# Designing a minibinder for a Haematospirillum flagellar basal-body/hook protein C-terminal domain-containing protein

Target sequence: MSDISSIAASGMKAASIKAAVEATNIANIRSGAAMPEPGKSYDGYVAQEAVFTSQPGSGVVAGVRPVTPAFVATPGAGGVAQAAPNVDLASSILSLKTAETAYKASASLLDSEREQDRTLLDTVA

Starting binder: MSAAEILRRTAELYRSYLENGGVTPEARRTRRRLEEAAEEEVDDEFIRRIALAFLKAFADGRLSDEQAEIIIAALEEFAEDEED

The predicted pose of the binder on its target:
């Protein structure tokens, strides 16, 4: 696989991971918990974020890490604060759109590389 | 059912949420049908994941009006992209 094809494939994979992470955050936007007492852990959904690193000749590698802080305090019934997942809906939607765009761009690049590779496949390593 | 139609009908669920001030029994039934359609009939993993996420978020029924409006706009944009 050429460097361009490898970079395009890694871009598609990275975009897929980002979309999966952000879609899961959206799906769980209301999956919070009671405010943790001091010294106790938060028991609700912890939002995730994709982390990208570029690698020479290989393109982009995606990892996943928890969002910090894990929760935000929100008003609850009777004025009792509740812990909501740290999900920014507008940011997550923008990330989904950006991931879709990146996925389609990488797929288009891969298609173009395949057209070029057909003419070169027989003669050069 | 096409991916564009599923996304558009999901936006209609959120519009119904705004109009009714909550999730009606009919909307809950429609959500389940749309989830099944997305799982069974949408081949594009990317679009399927997006539709299911918004359908799951709808089930909670505690989104603010602003959040629902943001989601409606996003779903309609994704639906337009799928029609091209």
């Amino acid at each position: 696989m050429s460097d361009i094809s490898s970079i395009a494939a890694s871009g598609m994979k990275a975009a897929s991971i980002k979309a999966a992470v952000e879609a899961t955050n959206i799906a769980n936007i209301r999956s919070g918990a009671a405010m943790p007492e001091p010294g106790k852990s938060y028991d609700g959904y912890v939002a995730q974020e994709a982390v990208f690193t570029s690698q020479p000749g290989s393109g982009v590698v995606a990892g996943v890490r928890p969002v910090t802080p894990a929760f935000v305090a929100t008003p609850g019934a009777g004025g009792v604060a509740q812990a909501a997942p740290n999900v920014d809906l507008a940011s997550s939607i923008l990330s989904l759109k950006t991931a879709e765009t990146a996925y389609k761009a990488s797929a288009s690049l891969l298609d173009s590389e395949r057209e070029q590779d057909r003419t070169l496949l027989d003669t050069v390593a | 059912m096409s991916a564009a139609e599923i996304l558009r009908r999901t936006a209609e669920l959120y519009r119904s949420y705004l109009e009714n001030g909550g999730v009606t029994p009919e909307a809950r039934r429609t959500r389940r049908r749309l989830e099944e359609a997305a799982e069974e009939e949408v081949d594009d993993e990317f679009i399927r994941r997006i539709a299911l996420a918004f359908l799951k978020a709808f089930a909670d029924g505690r989104l603010s009006d602003e959040q629902a409006e943001i989601i409606i706009a996003a779903l309609e944009e994704f639906a337009e992209d799928e029609e091209d």

All structures and binding effects described here were computed, not measured.

## The binder's third and fourth helices

Phe78→Leu/Asp81→Ser was expected to weaken binding greatly. In the binder's fourth helix, Phe78 had rested on the target's Leu96, Lys97 and Glu100, while Asp81 formed a salt bridge with Lys97. No reliable pose emerged, and either the smaller hydrophobic side chain or the lost charge could have been responsible.

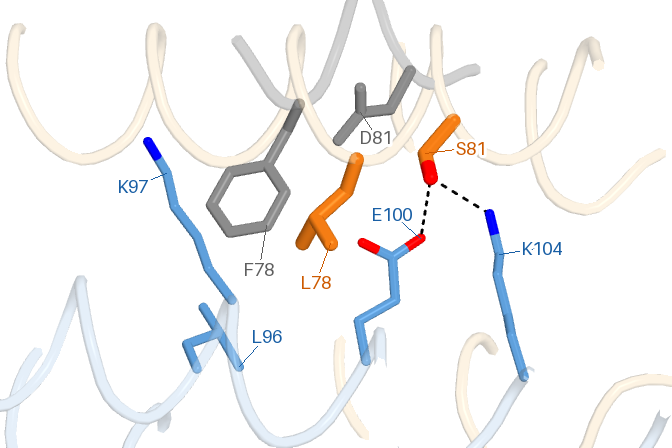
Phe78→Leu/Asp81→Ser near target Leu96, Lys97 and Glu100, with old side chains gray, new ones orange and target residues blue. These views use one predicted model apiece and draw its polar contacts as dashes; the description keeps to bonds found in a majority of the models.

The predicted binding verdict on Ala57→Val/Leu63→Tyr was steady. Valine kept alanine's contact with target Ile26, whereas tyrosine, in a binder loop, only grazed the target's Arg30, against which leucine had packed. New hydrogen bonds elsewhere brought no net benefit, and neither mutation was kept.

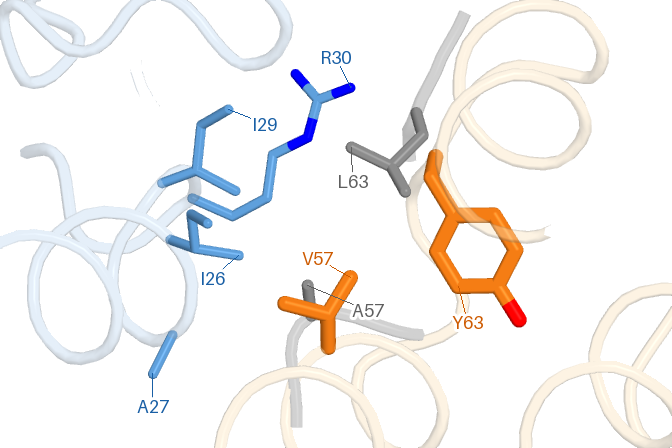
Ala57→Val/Leu63→Tyr near target Ile26 and Arg30.

With Phe46→His/Ile71→Tyr, predicted binding went down sharply. Phe46, in the third helix, had lain against target Ala19, Ala99, Glu100 and Tyr103, and Ile71 against target Leu89. Both replacements brought polar groups to largely nonpolar contacts, which may explain why the complex could not be modelled with confidence.

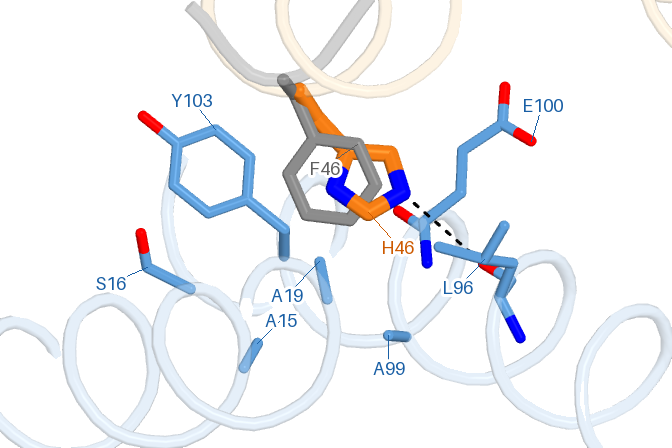
Phe46→His near target Ala19, Ala99, Glu100 and Tyr103.

The Ala53→Arg/Asp81→Pro substitutions greatly reduced predicted affinity. Ala53 had sat against target Ala23, where a long, charged arginine might not fit. Proline removed the charge that paired with target Lys97 and could also have distorted the binder's helix. With no dependable pose, these explanations remained open.

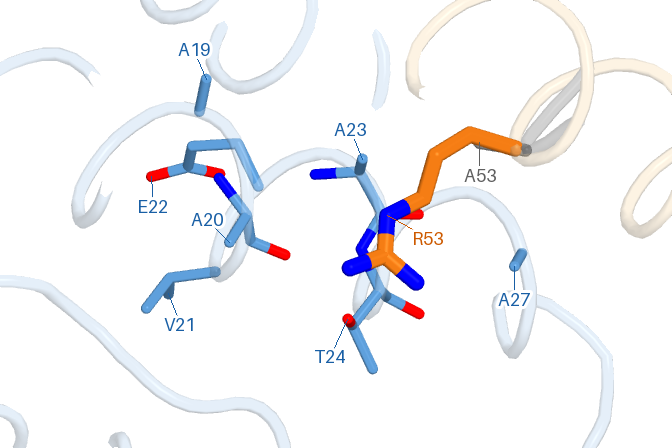
Ala53→Arg, laid onto the earlier design's pose, near target Ala20, Ala23 and Thr24.

Asp60→Glu was expected to leave binding about as it was. Aspartate had packed against target Arg30, while the longer glutamate merely brushed Ala27, Arg30 and Ser31. Extending the acid produced no salt bridge, and the starting binder remained the best design so far.

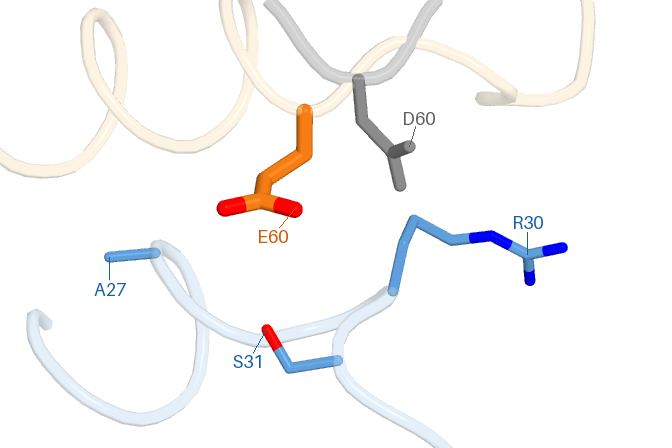
Asp60→Glu near target Ala27, Arg30 and Ser31.

For Phe46→Glu/Ala74→Leu, the computed verdict was much worse binding, with no credible pose. Glutamate replaced a ring that had lain beside the target's acidic Glu100, inviting repulsion. Leucine added bulk where Ala74 already touched target Ile93. This design alone could not separate their effects.

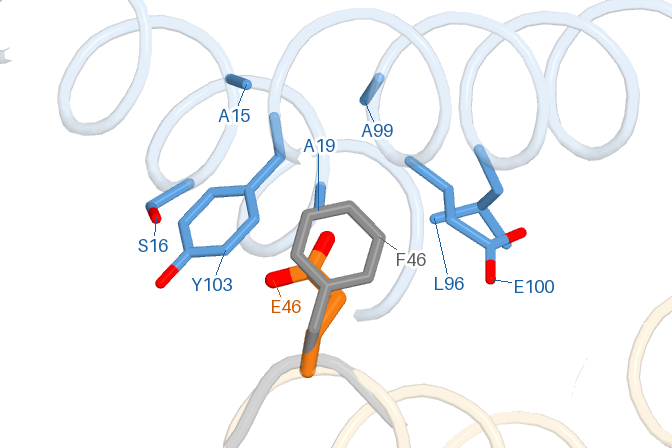
Phe46→Glu, laid onto the earlier design's pose, near target Ala19, Glu100 and Tyr103.

## Around target Leu96, Arg30 and Tyr103

With Ile47→Val/Ile50→Thr, predicted binding went up. Both third-helix residues became smaller: position 47 lost its faint contact with target Glu100, and position 50 only skimmed target Leu96, where it had packed before. The binder's Asp81 no longer lay close to the like-charged Glu100, but its Asp44 now did. These contacts did not readily explain the gain. Both mutations were carried forward in the new best design so far.

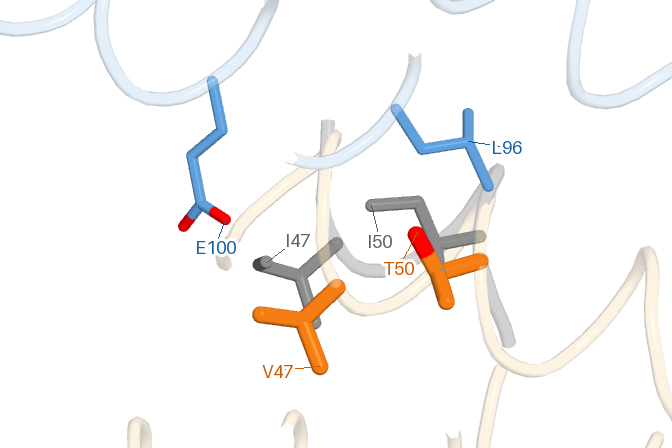
Ile47→Val/Ile50→Thr near target Leu96 and Glu100.

The Phe54→Tyr/Phe58→Ala substitutions severely reduced predicted affinity and left the pose uncertain. Phe54 had packed against target Ile26 and Ile93, nonpolar neighbours that offer a tyrosine hydroxyl little. Phe58 had hardly touched target Arg30, although removing its ring might have disturbed the binder's own packing.

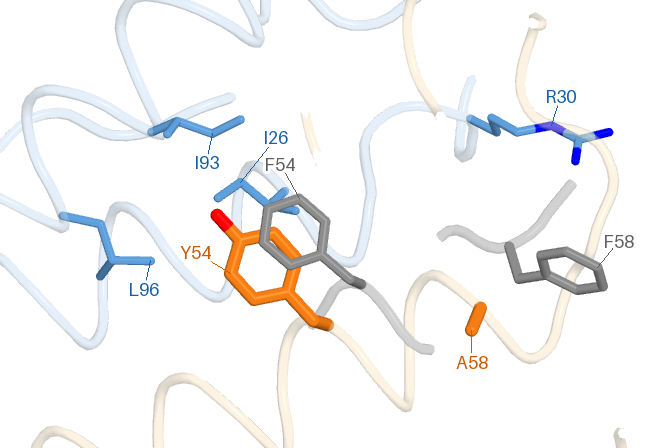
Phe54→Tyr/Phe58→Ala near target Ile26, Arg30 and Ile93.

Phe58→Leu was expected to leave binding essentially unchanged. The marginal contact with target Arg30 disappeared, so this ring seemed dispensable. That cast suspicion on Tyr54 in the previous design, without clearing alanine, which is much smaller than leucine. The mutation was not retained.

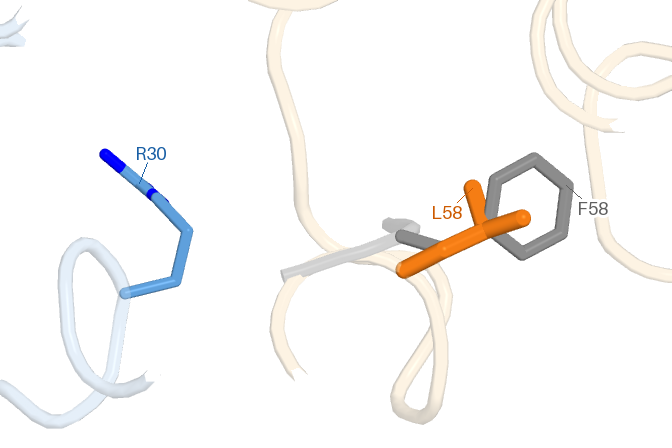
Phe58→Leu near target Arg30.

The predicted verdict on Phe46→Glu/Asp81→Ala was far weaker binding. In the best design so far, Phe46 lay against target Ser16, Ala19, Glu100 and Tyr103, and Asp81 still paired with target Lys97. The variant gave up both the ring and that charge, and had no trustworthy pose.

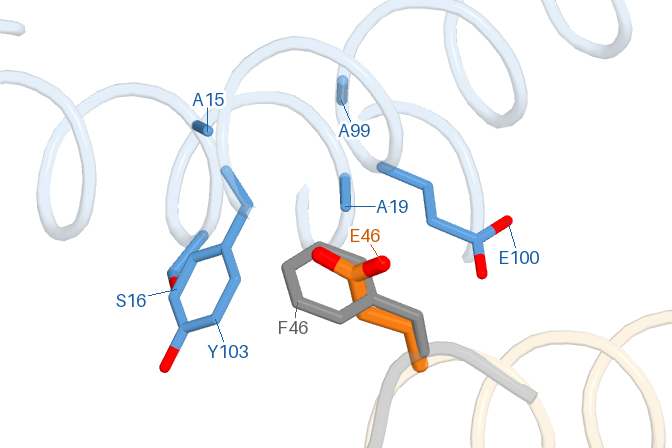
Phe46→Glu, laid onto the earlier design's pose, near target Ser16, Ala19, Glu100 and Tyr103.

With Phe46→Glu alone, predicted binding again fell steeply, and the binder could not be placed reliably. This mutation was therefore sufficient, and the designs containing it said little about Ala74→Leu or Asp81→Ala. The site probably needed a broad hydrophobic surface against target Ala19 and Tyr103, and suited neither a buried charge nor another acid near target Glu100.

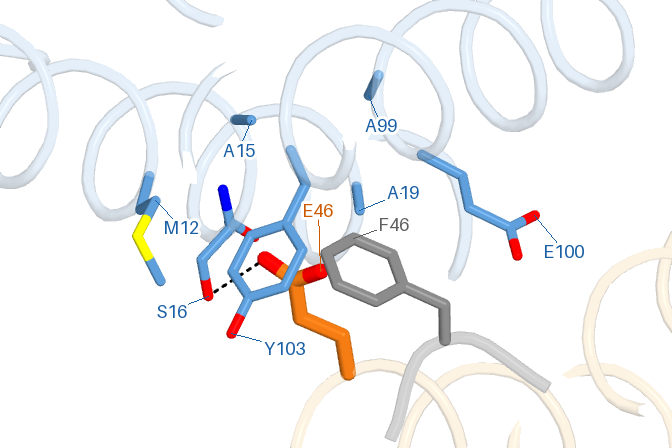
Phe46→Glu near target Ser16, Ala19, Glu100 and Tyr103.

## Around target Ile26, Leu89 and Tyr103

The Ala57→Leu/Ile70→Phe substitutions reduced predicted affinity. Ala57 had touched target Ile26 and hydrogen-bonded through the backbone to Arg30, but leucine met Leu89 instead. Position 70 moved from target Leu89 to Ala90, Ile93 and Leu94. Elsewhere, binder Arg49 and Leu63 lost packing and Asp81 again approached target Glu100. The added bulk may have displaced the binder from a better fit.

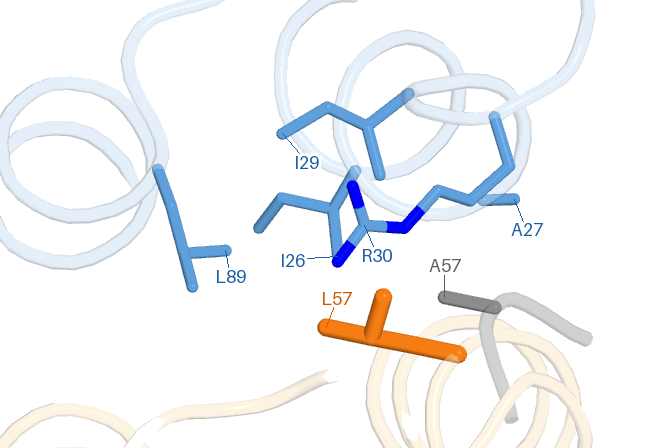
Ala57→Leu near target Ile26, Arg30 and Leu89.

Asp60→Gln/Gln67→Ile was expected to improve binding. Position 60 lost its light touch on target Arg30. In the fourth helix, Gln67 had packed only against target Leu89, whereas isoleucine also reached Ile29 and Arg30, plausibly a good match for their hydrocarbon surfaces.

The pose shifted as well. Binder Asp44 left target Glu100 to pack against and hydrogen-bond with Tyr103, and binder Glu45 met target Lys13. Neither mutation could take sole credit, and both were carried forward.

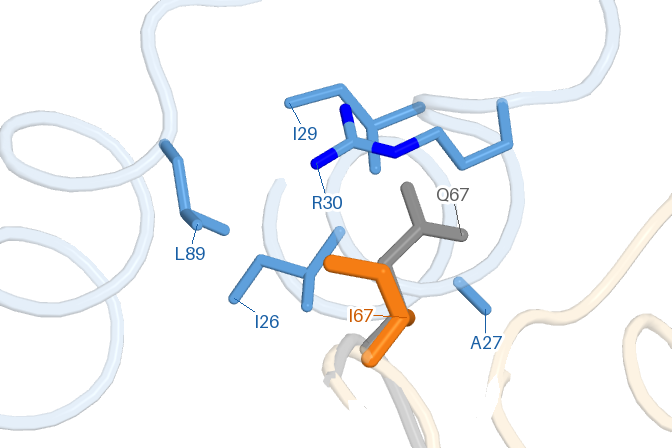
Gln67→Ile near target Ile29, Arg30 and Leu89, with the old binder laid onto the new pose.

For Asp44→Asn, the computed verdict was improved binding. This loop residue kept both its hydrogen bond and its packing with target Tyr103, while binder Glu82 lost a salt bridge with target Lys104. The contacts offered no clear explanation, though a neutral amide may cost less to shield from water than a carboxylate. This became the best design so far.

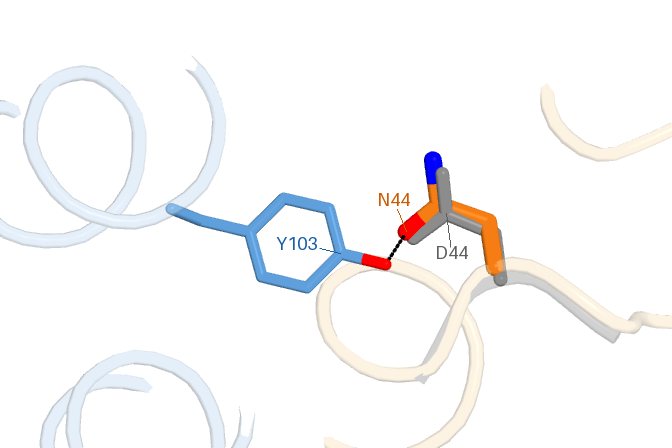
Asp44→Asn near target Tyr103.

With Leu63→Val/Ile67→Asn, predicted binding dropped a long way. Position 63 lost only a glancing contact with target Ala27. Asparagine, however, scarcely reached target Ile29 and Leu89, where isoleucine had packed well, and binder Arg62 lost its backbone hydrogen bond to target Ser31. A short polar residue at 67 was the likelier cause, although it was not tested alone.

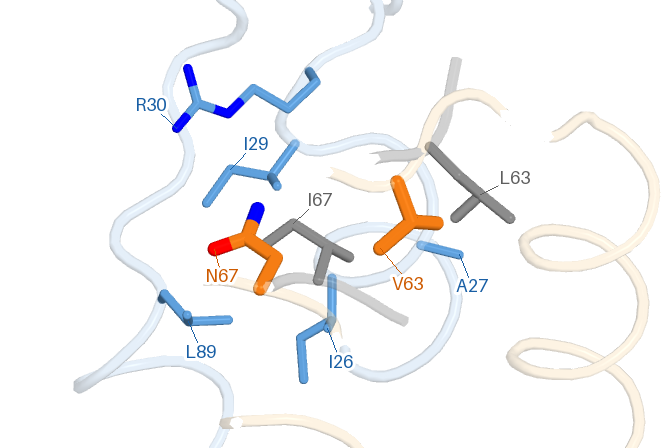
Leu63→Val/Ile67→Asn near target Ala27, Ile29, Arg30 and Leu89.

The Ile71→Leu substitution greatly reduced predicted affinity. Ile71 by now packed against target Ile26 and Ala27, and leucine did the same. The losses lay elsewhere: binder Phe46 left target Ala99, Phe54 left Leu96, and Arg62 lost its hydrogen bond to Ser31. Moving a branch in the side chain may have changed how the binder was seated, suggesting that shape mattered here as well as hydrophobicity.

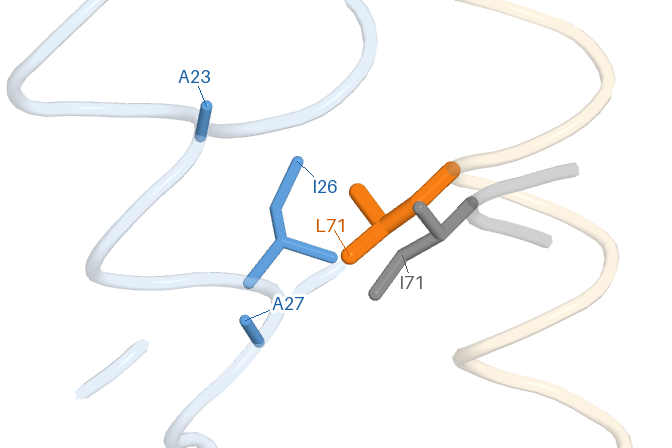
Ile71→Leu near target Ala23, Ile26 and Ala27.

## What this target wants from a binder

The best design overall carried Asp44→Asn/Ile47→Val/Ile50→Thr/Asp60→Gln/Gln67→Ile. It was predicted to bind far better than the starting binder, with a confidently modelled interface.

Final binder: MSAAEILRRTAELYRSYLENGGVTPEARRTRRRLEEAAEEEVDNEFVRRTALAFLKAFAQGRLSDEIAEIIIAALEEFAEDEED

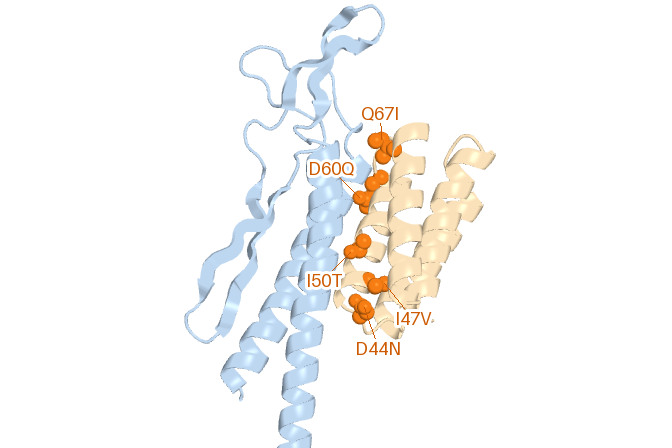
The final complex, with the target pale blue, the binder pale orange and side chains that differ from the start as orange spheres.

The predictions favored well-fitted hydrophobic side chains along the target's helices. Binder Phe46 covered target Ala19, Ala99, Glu100 and Tyr103, Ile71 met Ile26 and Ala27, and Ile67 met Ile29, Arg30 and Leu89. Binder Phe54 and Phe78 both lay against target Leu96, and the small Ala53 against Ala20. Evidence was strongest for positions 46 and 71, since the others were changed only in pairs.

At the edges, the models favored neutral Asn44 over aspartate against target Tyr103. The final binder also paired Glu66 with target Arg30 and Glu77 with target Lys97, though neither was mutated. Positions 58 and 60 tolerated conservative changes.

The predictions argued against an acid at 46 and leucine at 71. Less conclusively, they disfavored polar groups at 54 or 67, a smaller residue at 78, arginine at 53, and extra bulk at 57 and 70 together.